Researcher: The target is an IrrE N-terminal-like domain-containing protein from Jeotgalibacillus, possibly just one domain of it: MEDYVQKMYESIDIYKPEQLDMETIASRLGVSLILEETNSRCMDTYEDCFIFIDSRLSDQQQFEEFCHELCHAMWHMGTQRNMPLPYMLYQEWKAEGFMLQAAVPSFMLESVISKAHYKHEAVALISKTFGITEDTAFKRLKQHLLKVQNHELNEQFQYKMKRIYRYL

The starting binder is a nanobody: EVQLVESGGGLVQAGGSLRLSCAASGSTSRVFVQRWYRQAPGKQRELVASIYAIGFIKYVDSVKGRFTISRDNAENTLYLQMNSLKPEDTAVYYCWDRRGDAKITEYWGQGTQVTVSS

How does it sit?

Modeller: All structures and outcomes here are computed, with nothing measured in the lab. Numbering is sequential along each chain. In CDR1, binder R30 forms a salt bridge with target D13. In CDR2, binder I54 and F56 lie against a methionine-rich helical surface that includes target M74. CDR3 hydrogen-bonds to target S27 and R28, while the framework touches target Y46 and E47. Each round edits the template, our best design so far.

Researcher: What about F to Y at position 32, in CDR1? The phenylalanine rests on target I12 and R28.

Modeller: It ranks higher and becomes the template. Tyrosine keeps that packing and hydrogen-bonds to target D13, so its hydroxyl probably explains the gain.

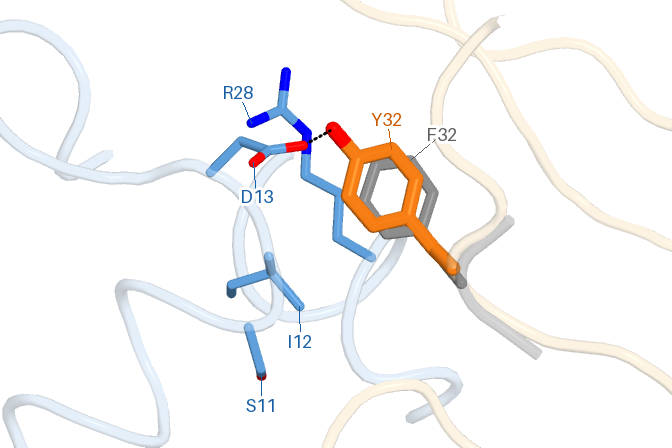
F to Y at position 32 near target I12, D13 and R28, with the old side chain gray, the new one orange and the target blue. The close-ups each come from a single predicted structure, whose polar contacts are dashed; the text follows the consensus of the predictions, so the two can differ.

Researcher: And R to V at position 35, in CDR1, where arginine only grazes target G30 and D48?

Modeller: The calculation strongly disfavors it. Valine makes no lasting contact, and binder K58 loses its salt bridge to target D44. Positive charge may matter near this acidic stretch even without close contact.

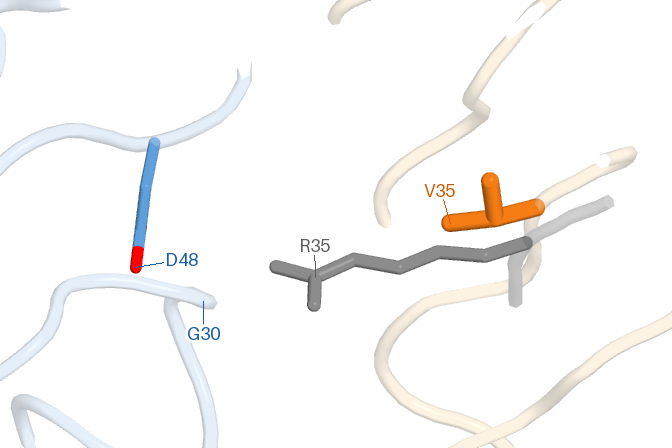
R to V at position 35, with target G30 and D48.

Researcher: Take V to N at position 33 with K to R at position 58. The CDR1 valine skims target S27 through G30. The CDR2 lysine pairs with target D44 and touches T45 and Y46.

Modeller: The pair ranks far lower and has no reliable placement on the target. That leaves no contacts to interpret, and either edit could be responsible.

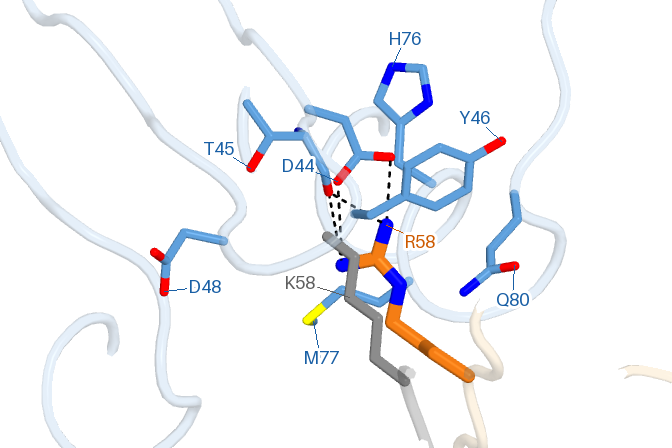
K to R at position 58, with target D44, T45, Y46 and Q80.

Researcher: How about Y to I at position 32 and I to T at position 54? The tyrosine contacts target I12, D13 and R28, and the isoleucine Y4, M8 and M74.

Modeller: They are predicted to destabilize the complex. Binder I32 touches target S27 instead, and T54 only brushes the surface. Losing either the ring or the hydrophobic packing could account for it.

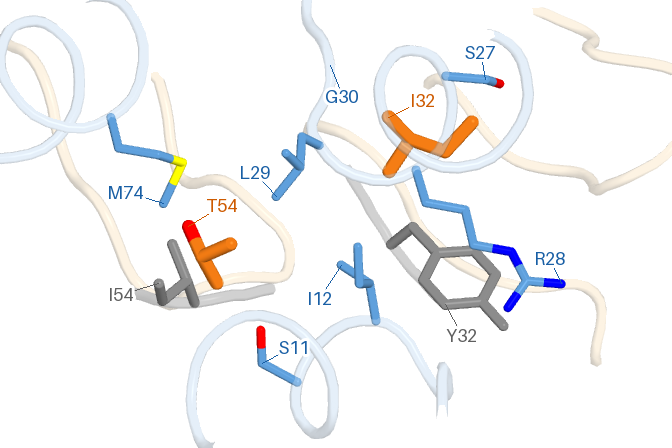
Y to I at position 32 and I to T at position 54, near target I12, S27 and M74.

Researcher: Suppose K to R at position 58, the partner of target D44, comes with R to L at position 98. That CDR3 arginine bonds to the backbone of target S27.

Modeller: This ranks lower. The nanobody binds in a different pose, with its L98 against target F50 and F52 and its R58 unengaged. Losing the S27 bond may contribute, but the edits aren't separated.

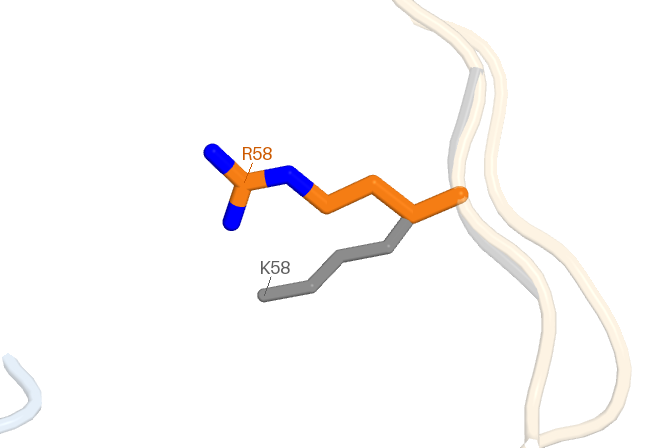
K to R at position 58, with the old binder laid onto the new pose and no target residue close enough to draw.

Researcher: What does A to R at position 102 do? This CDR3 alanine has no regular partner.

Modeller: The ranking is essentially unchanged, so the template stays. Arginine finds no partner either, which presumably makes its charge of little use.

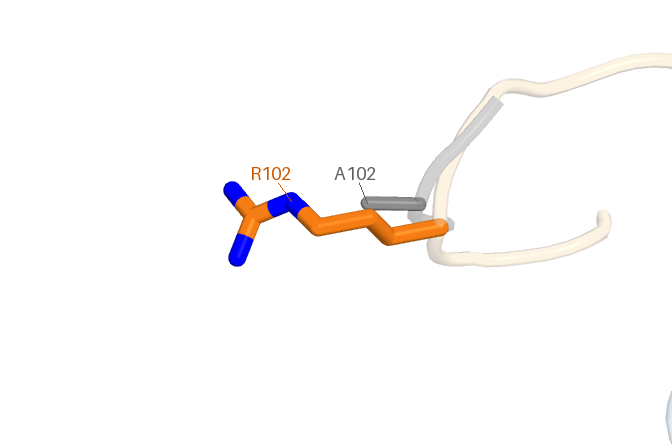
A to R at position 102, with no target residue close enough to draw.

Researcher: And A to T at position 53, where the CDR2 alanine sits against target S11?

Modeller: That is expected to be a much weaker binder. Threonine hardly contacts S11, and neighboring binder I54 loses target M8. The branched side chain may be too bulky, shifting the loop.

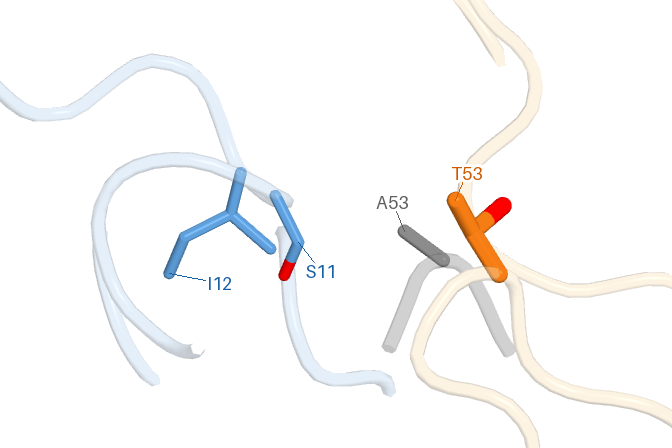
A to T at position 53, with target S11 and I12.

Researcher: Consider V to I at position 33, which skims target S27 through G30, plus K to R at position 58, which contacts D44, T45 and Y46.

Modeller: The calculation favors the pair, and both join the template. Binder I33 packs against target G30, while R58 keeps the D44 salt bridge and reaches target Q80. The extra reach of either could help. Since R58 also appears in two lower-ranking designs, its companion edit seems to matter.

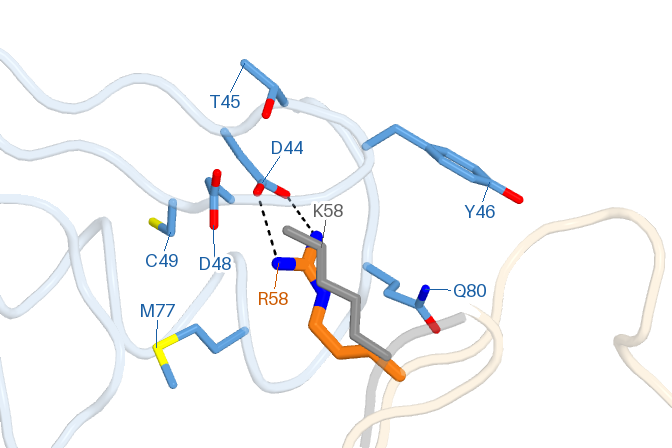
K to R at position 58, near target D44, M77 and Q80.

Researcher: What about Y to D at position 32? Tyrosine lies on target I12 and R28 and bonds to D13.

Modeller: It ranks far lower, with no dependable pose. Aspartate removes the ring and would put negative charge near target D13, both plausible costs.

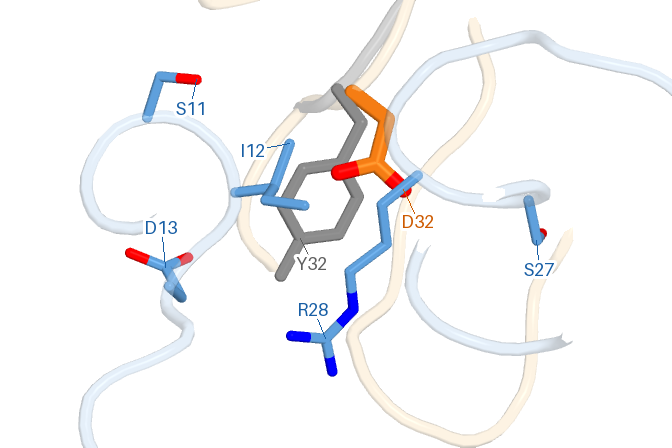
Y to D at position 32, laid onto the earlier design's pose, with target I12, D13 and R28.

Researcher: And Y to S at position 52, in CDR2, where the ring leans on target M77?

Modeller: The calculation disfavors it. Serine just grazes target L29, and binder R30 and D101 lose hydrogen bonds to the target. It is probably too small to replace the ring's packing.

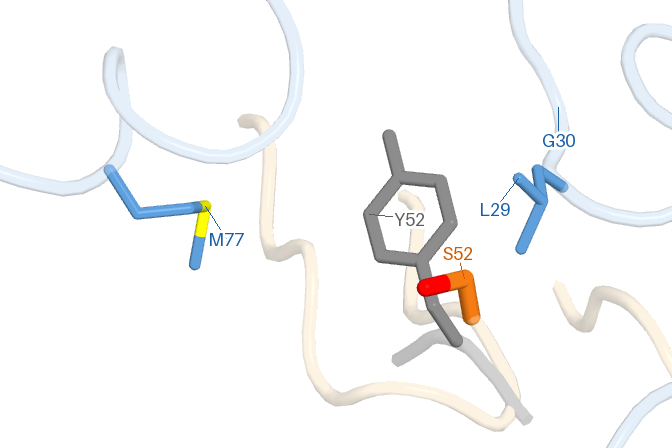
Y to S at position 52, with target L29, G30 and M77.

Researcher: How does Y to R at position 52 fare against that same M77?

Modeller: It is predicted to destabilize the complex greatly. Arginine retains M77 and bonds to the backbone of target L29 and G30, but binder I54 loses target Y4 and M74. The new bonds apparently cannot make up for the lost hydrophobic fit.

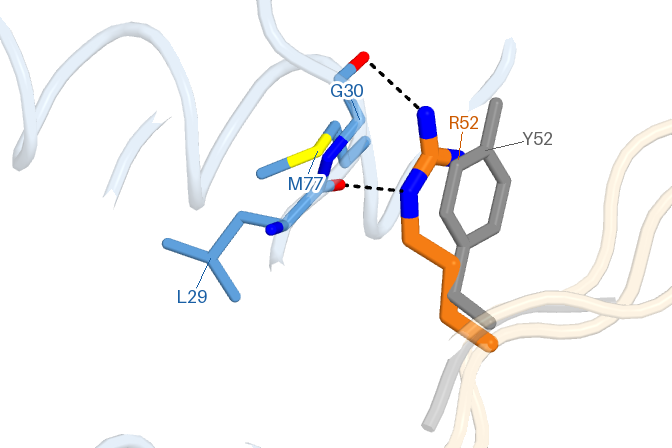
Y to R at position 52, with target L29, G30 and M77.

Researcher: In CDR3, take R to A at position 99 and I to V at position 104. The arginine has no stable contact, and the isoleucine brushes target S27 and R28.

Modeller: They rank lower. The contacts hardly change and don't explain why.

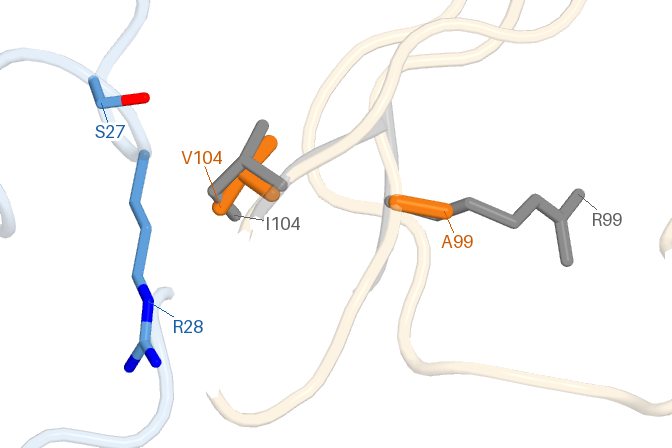
R to A at position 99 and I to V at position 104, with target S27 and R28.

Researcher: What if I to V at position 104, beside target S27 and R28, accompanies R to H at position 98, which bonds to the S27 backbone?

Modeller: The ranking is about level, and the template stays. Histidine also bonds to target S27, perhaps standing in for arginine, while valine loses contact. With valine tolerated here, removing binder R99 is the likelier cost in the previous round.

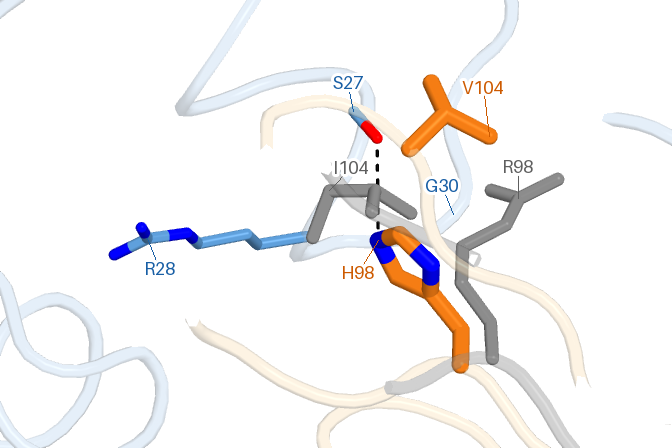
R to H at position 98 and I to V at position 104, with target S27, R28 and G30.

Researcher: And Y to F at position 32 with R to Y at position 98? The old residues hydrogen-bond to target D13 and S27, respectively.

Modeller: The pair is strongly disfavored. Phenylalanine still rests on target I12 and R28, but both hydrogen bonds vanish, and binder I33 leaves target G30. The losses may add up.

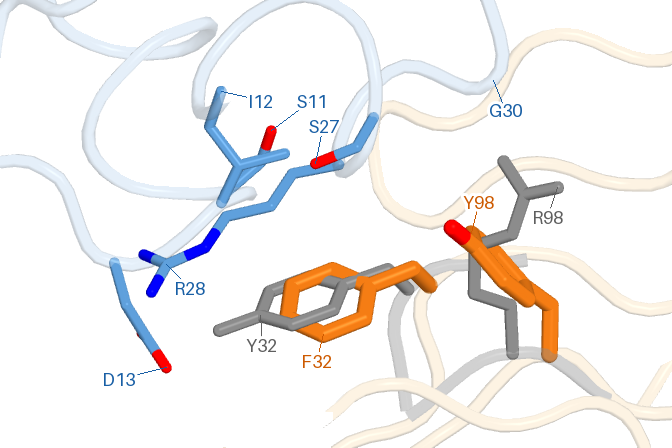
Y to F at position 32 and R to Y at position 98, near target D13, S27 and R28.

Researcher: What about Y to S at position 59, in CDR2, whose backbone bonds to target Q80?

Modeller: It ranks much the same and isn't carried forward. The Q80 bond disappears, suggesting it contributes little.

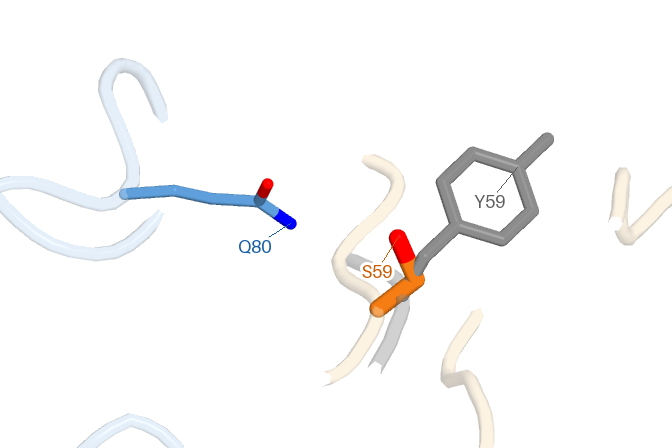
Y to S at position 59, with target Q80.

Researcher: Take Y to F at position 32, which contacts target I12, D13 and R28, together with I to N at position 33, which rests on G30.

Modeller: A far weaker binder is expected, and no pose is trustworthy. Both designs with binder N33 behave this way, whereas the start holds a pose with F32. That points toward a need for a nonpolar residue at 33, though asparagine never appears alone.

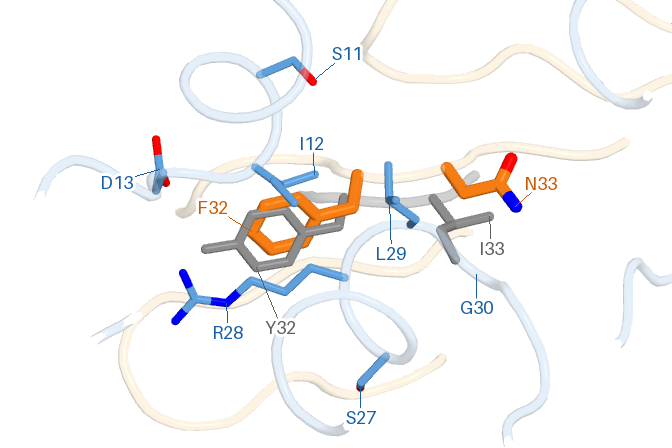
Y to F at position 32 and I to N at position 33, near target D13, R28 and G30.

Researcher: And Y to L at position 32 with I to N at position 104? The tyrosine touches target I12, D13 and R28, and the isoleucine skims S27 and R28.

Modeller: They rank far lower. Asparagine bonds to target S27 and R28, and leucine keeps I12 and R28, but the D13 bond and binder I33's contact with G30 are gone. Those losses may outweigh the gains, though neither edit is isolated.

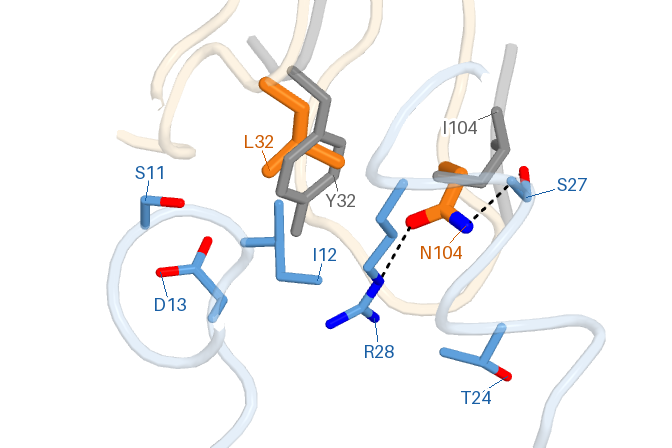
Y to L at position 32 and I to N at position 104, near target I12, S27 and R28.

Researcher: Which design comes out best overall?

Modeller: The one with Y32, I33 and R58. It ranks far above the start, with moderate confidence in its predicted interface: EVQLVESGGGLVQAGGSLRLSCAASGSTSRVYIQRWYRQAPGKQRELVASIYAIGFIRYVDSVKGRFTISRDNAENTLYLQMNSLKPEDTAVYYCWDRRGDAKITEYWGQGTQVTVSS

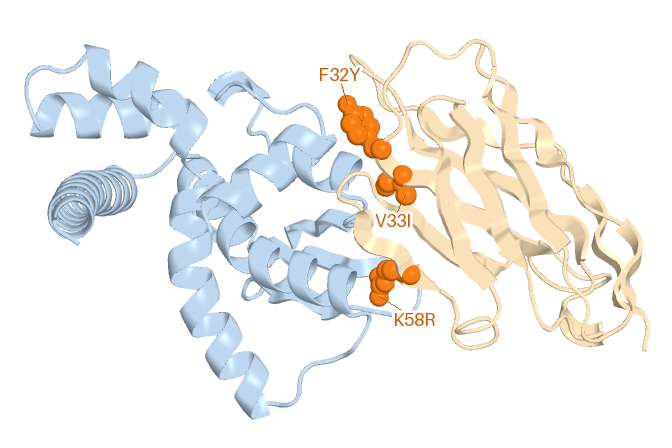
The final complex, with the target pale blue, the binder pale orange and side chains that differ from the start as orange spheres.

Researcher: So what does this target want from a binder?

Modeller: The predictions favor tyrosine at binder position 32, covering target I12 and R28 and bonding to D13, which binder R30 also engages. They favor nonpolar I33 against target G30 together with R58 at target D44. CDR2 does best with a small residue at 53 and with Y52, I54 and F56 covering the target's methionines, although F56 is never varied. Position 98 appears to need a hydrogen bond to target S27, from arginine or histidine.

The predictions argue against aspartate at 32, threonine at 53, serine or arginine at 52, and probably asparagine at 33. They also favor keeping binder R35, and possibly R99, despite their scant contact. Extra hydrogen bonds are not expected to help when the surrounding packing is lost.